Reading Substitutions in a Minibinder for a DUF4365 Protein

The surface this binder covers, on a bacterial DUF4365 domain-containing protein, has three parts: an exposed strand rich in aromatic residues, a neighbouring helix, and a largely nonpolar patch of loops. The 67-residue minibinder meets them with a short strand and two helices.

Target sequence: MMEVTDYSAELYVAGRFANAGWNVYFPHRDEGFDFIISKFVEGKGEIIRPVQVKGKYPTEGRSNTPVYGYVGKLSKTHLDMVLAMPYFSLHAPENPVFVAYCPLSIIKPHSRGHRCQPAMYKEECPVKRPAFKKFFDEEGLKLIESVKWGDTSKD

Starting binder: MSRKVPQADLKEAMAIIGRIFYLQALLYKWRHDNSRRGKETRRELRRDIREAERQLEAVIRRIRATR

All structures and outcomes here come from comparing computed models, and none was measured. Each variant is made from the parent sequence, meaning the best design so far, and every substitution is in the binder.

Problem: Should we worry that V5->F/I63->E might wreck binding?

Solution: Yes, binding is predicted to worsen greatly. In the parent sequence, loop residue V5 and second-helix residue I63 both rest against target F26. The variant cannot be placed reliably, so crowding or an unwelcome charge beside that ring are only possible explanations.

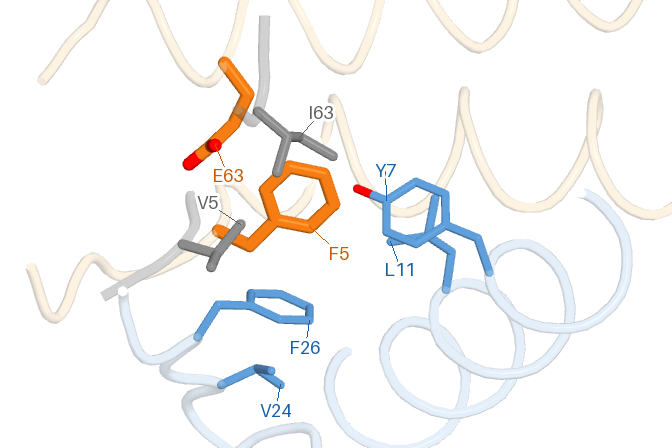
V5->F/I63->E near target V24 and F26, with old side chains gray, new ones orange and target residues blue. Here and below, any dashes link polar atoms that lie close in one sampled model; the text counts only contacts that most of the models share.

Problem: True or false: M1->G/S2->F would cost some binding.

Solution: False; predicted binding rises sharply, and this becomes the parent sequence. On the binder's strand, S2 only grazes the target, whereas F2 lies against target Y25, F26, P27, E31 and I36. G1 retains a backbone hydrogen bond to target H28. Burying the new ring plausibly helps, though neither substitution is tested alone.

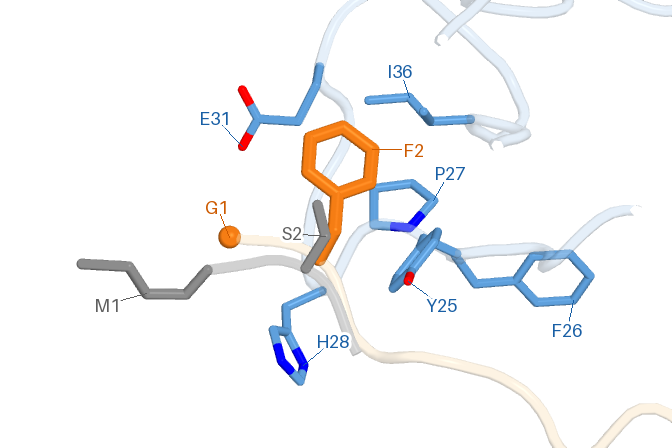
M1->G/S2->F with target Y25, F26, P27, H28, E31 and I36.

Problem: Would R3->H bind more weakly than the parent sequence, or more strongly?

Solution: Probably neither; the predictions are roughly equal, and R3 stays. Both strand residues touch target H28 and pair with the backbone of target F26. Histidine's additional contact with F26 brings no clear benefit.

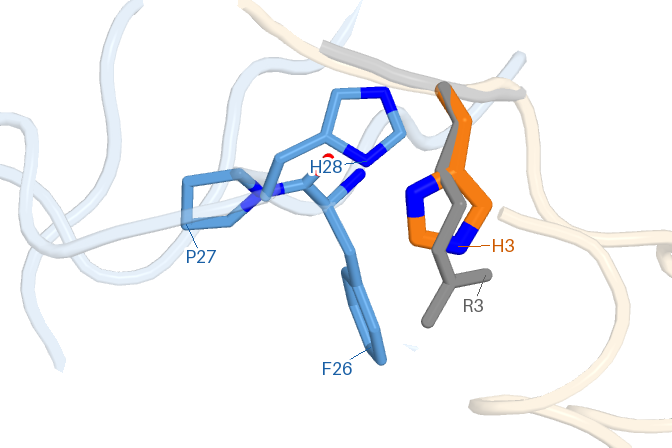
R3->H with target F26, P27 and H28.

Problem: Does L10->F lose or gain affinity?

Solution: It loses much of its predicted affinity. L10, on the binder's first helix, fits against target A14, A18 and V24. No dependable bound structure emerges with phenylalanine, suggesting too little room for a rigid ring.

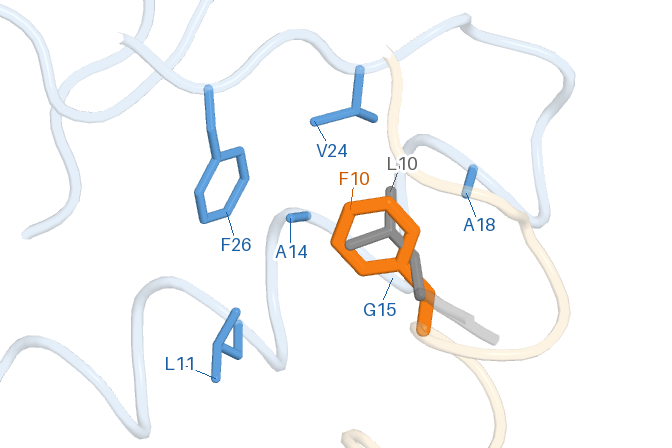
L10->F with target A14, A18 and V24.

Problem: Does K4->I outperform the parent sequence at binding?

Solution: No, they are predicted to perform alike, so K4 remains. Isoleucine gives up this strand position's hydrogen bond to target N23 but still touches N23 and Y25. That bond appears dispensable.

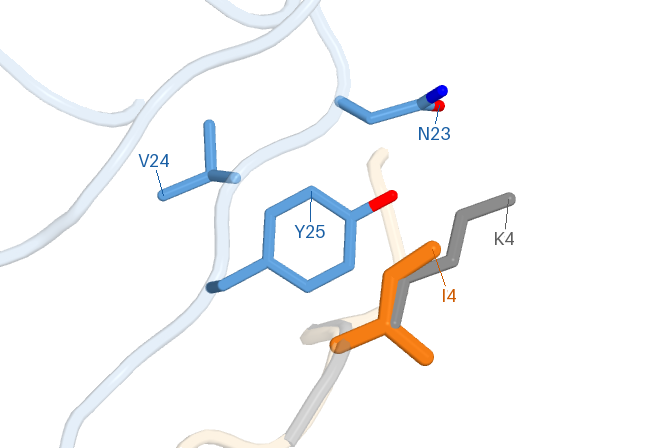
K4->I with target N23, V24 and Y25.

Problem: Is there reason to fear that Q7->M spoils binding?

Solution: No, it seems to leave modelled binding alone. Early in the first helix, methionine trades a hydrogen bond to the backbone of target W22 for packing against W22 and N23, while still touching target A18. The exchange looks even, and Q7 is kept.

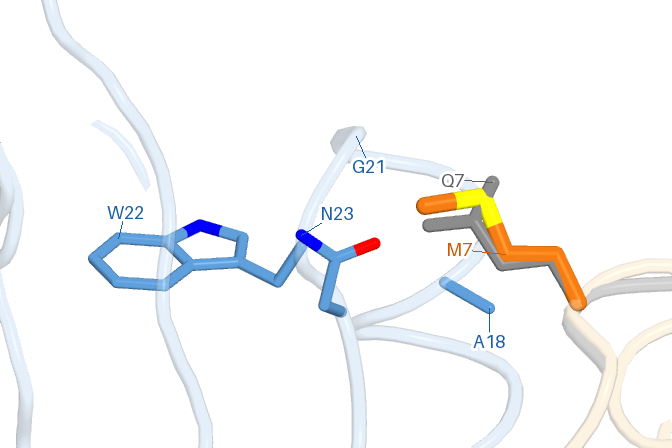
Q7->M with target A18, W22 and N23.

Problem: True or false: F2->Q/K4->F would weaken binding.

Solution: True, and the predicted loss is large. Of the phenylalanine's target partners, Q2 keeps only I36. F4 still touches target N23 and Y25, without the hydrogen bond, and binder I63 leaves target F26. Losing the ring at position 2 is the likelier cause, since position 4 tolerates isoleucine, but F4 may contribute.

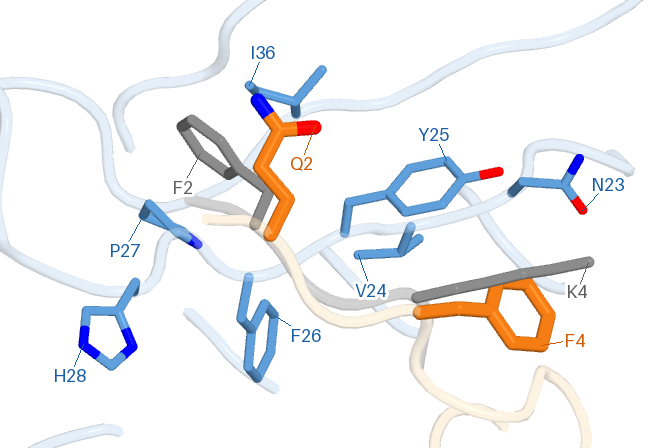
F2->Q/K4->F with target N23, Y25, F26, P27 and I36.

Problem: Would I17->F/F21->I make a weaker binder or a stronger one?

Solution: Much weaker, the prediction says. Along the first helix, I17 ordinarily meets target S8, L11 and Y12, and F21 meets target F88 and N95. The swap gives no trustworthy placement. Because composition is unchanged, shape probably matters here beyond simple hydrophobicity.

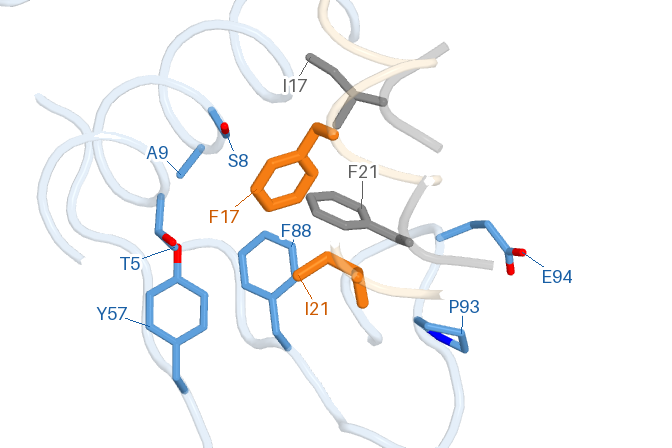
I17->F/F21->I with target S8, F88 and P93.

Problem: Is affinity gained or lost with Y28->F/L56->H?

Solution: Neither, as modelled, and the parent sequence stands. F28, on the first helix, preserves tyrosine's contacts with target L90 and H91, suggesting that the ring suffices. H56, on the second, adds a hydrogen bond to target S8 without evident net gain.

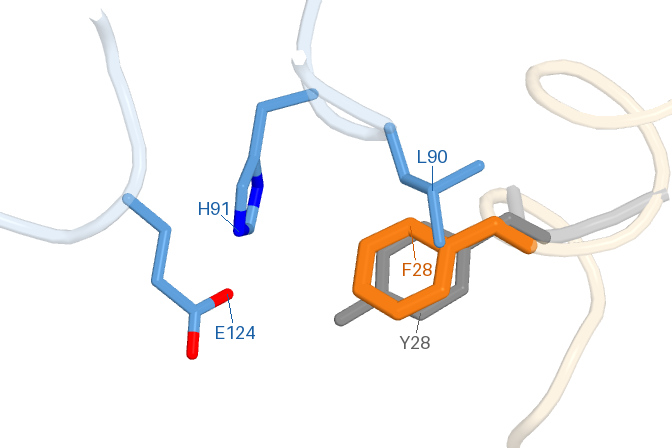
Y28->F with target L90, H91 and E124.

Problem: Does K11->H/Y28->N bind better than the parent sequence?

Solution: No, it is predicted to underperform badly. The smaller N28 holds target L90 but loses H91. In the same helix, H11 exchanges contact with target A18 for a hydrogen bond to N19, while binder Q7 loses its bond to target W22. Either substitution could be responsible.

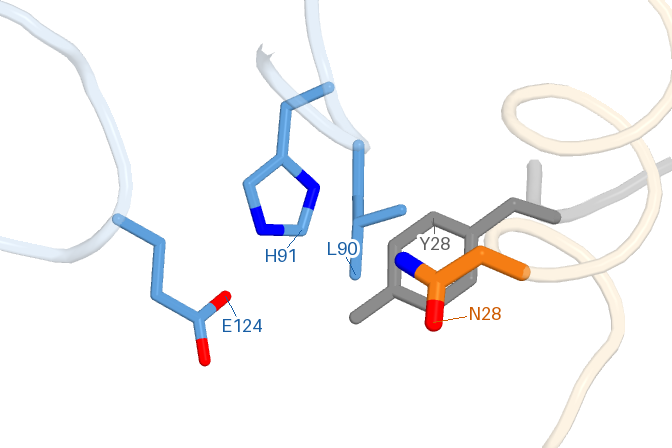
Y28->N with target L90, H91 and E124.

Problem: Should we worry about R3->Y harming binding?

Solution: No, it is expected to enhance binding, and Y3 joins the parent sequence. Tyrosine keeps the backbone pairing with target F26 and the contact with H28, and also lies against F26 and P27. Its broad ring may help by reaching the proline, which neither arginine nor histidine engages.

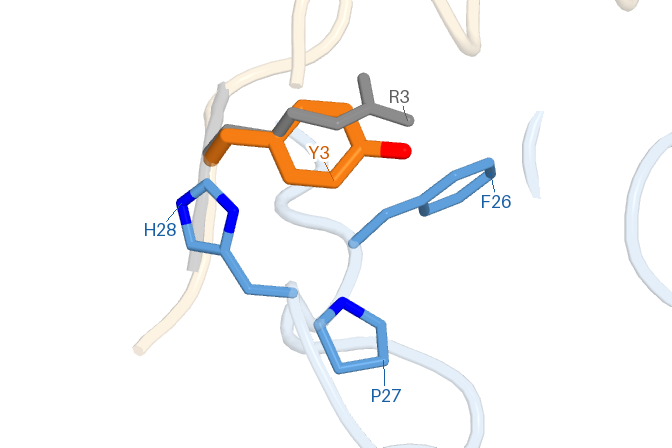
R3->Y with target F26, P27 and H28.

Problem: True or false: V5->F alone would sacrifice some binding.

Solution: True, computed binding falls steeply. F5 retains the backbone bond to target V24 and contact with F26, and even reaches target L11. However, binder I63 loses target F26, and binder M14 loses target N19. The larger side chain may wedge its neighbours away.

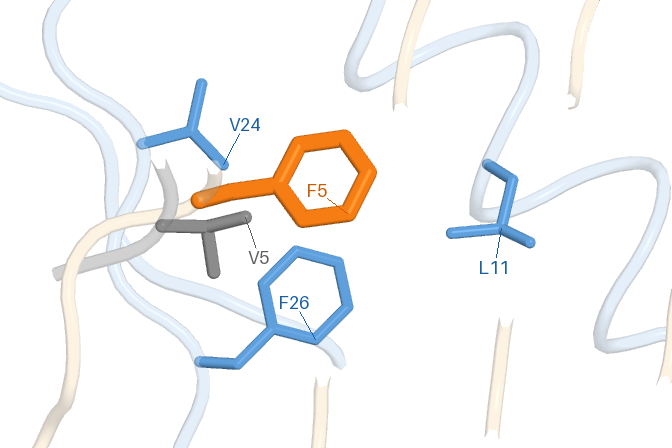
V5->F with target L11, V24 and F26.

Problem: Would Y3->L/K11->W loosen or tighten binding?

Solution: Most likely loosen it, by a wide predicted margin. L3 keeps the backbone pairing but loses tyrosine's packing against target F26, P27 and H28. Despite its size, W11 merely brushes target A18 and N19, and binder Q7 lets go of target A18 and W22. Both sites deteriorate, so the blame cannot be divided.

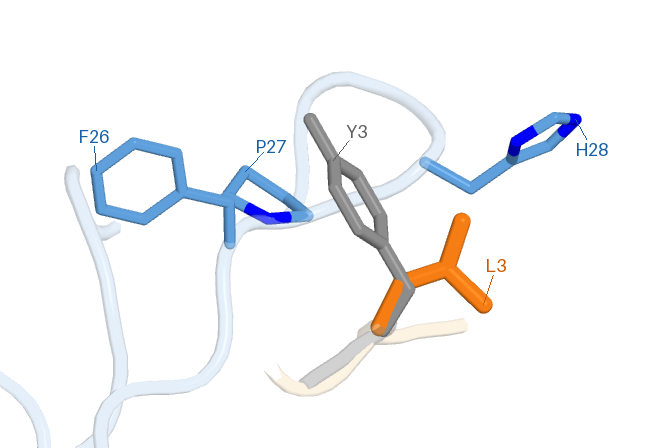
Y3->L with target F26, P27 and H28.

Problem: Does I60->V gain affinity or lose it?

Solution: Neither gain nor loss is predicted, and I60 stays. Shortening this second-helix side chain shifts its contact from target L11 to Y7, apparently exchanging one nonpolar contact for a comparable one.

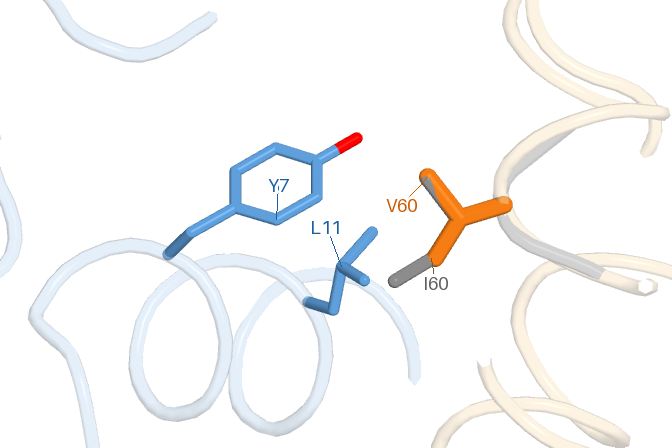
I60->V with target Y7 and L11.

Problem: Does V5->T/K11->T outperform the parent sequence?

Solution: No, its predicted binding is far poorer. T5 preserves valine's contacts but brings a hydroxyl to a nonpolar site beside target F26. The short T11 loses target A18 and scarcely reaches N19. Either could be costly, even though binder L10 gains contact with target F26.

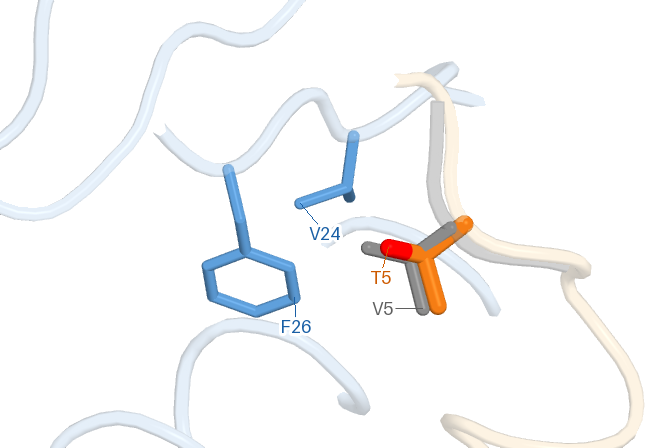
V5->T with target V24 and F26.

Problem: Is V5->F/R64->M cause for concern?

Solution: Yes, binding is predicted to suffer severely, and the complex is too uncertain for its contacts to be read. R64, on the second helix, hardly meets target Y7 in the parent sequence. V5->F is damaging alone and could account for the result.

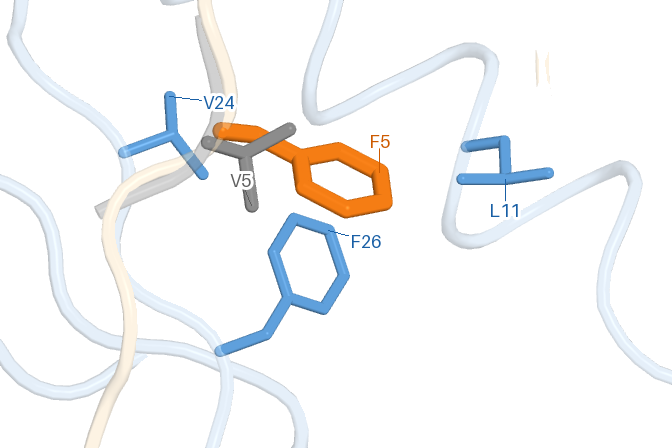
V5->F with target L11, V24 and F26.

Problem: True or false: D9->L/F21->A would cost some binding.

Solution: False; predicted binding improves, and both first-helix substitutions are kept. A21 still touches target F88 and meets P96 instead of N95. Binder Y22 now reaches target P93, and binder A25 reaches target L90 and P93. Less bulk may let the helix settle against this loop. Position 9 makes no lasting target contact, but leucine could stabilize the helix, so the credit remains unassigned.

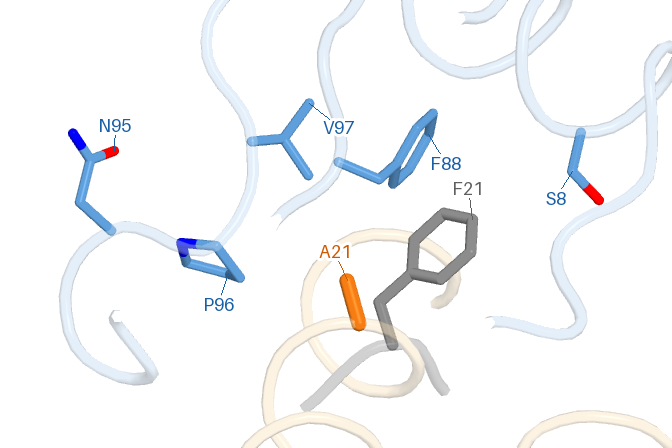
F21->A with target F88, N95 and P96.

The best design overall carries M1->G/S2->F/R3->Y/D9->L/F21->A. Its interface is confidently modelled, and it is predicted to bind far better than the start.

Final sequence: GFYKVPQALLKEAMAIIGRIAYLQALLYKWRHDNSRRGKETRRELRRDIREAERQLEAVIRRIRATR

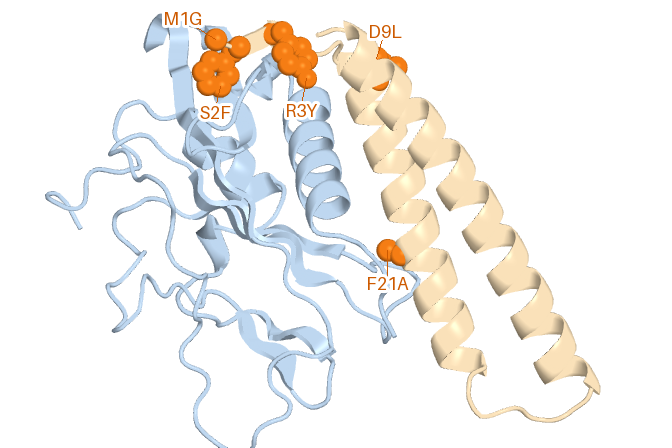
The final complex, target pale blue and binder pale orange, with side chains that differ from the start as orange spheres.

The predictions favor a binder whose first residues pair with the backbone of target V24, F26 and H28, with aromatic rings at binder positions 2 and 3 covering the surface around target P27. They favor compact, nonpolar V5 and aliphatic L10, with binder M14 and I17 lying along the target helix and I63 beside target F26. Paired substitutions suggest, less firmly, keeping lysine at binder position 11, a small residue at 21, and a ring at 28 against target L90 and H91.

Binder positions 4, 7 and 60 tolerate the nonpolar replacements tried. The predictions argue against phenylalanine at 5 or 10, and probably against stripping the rings from 2, 3 or 28.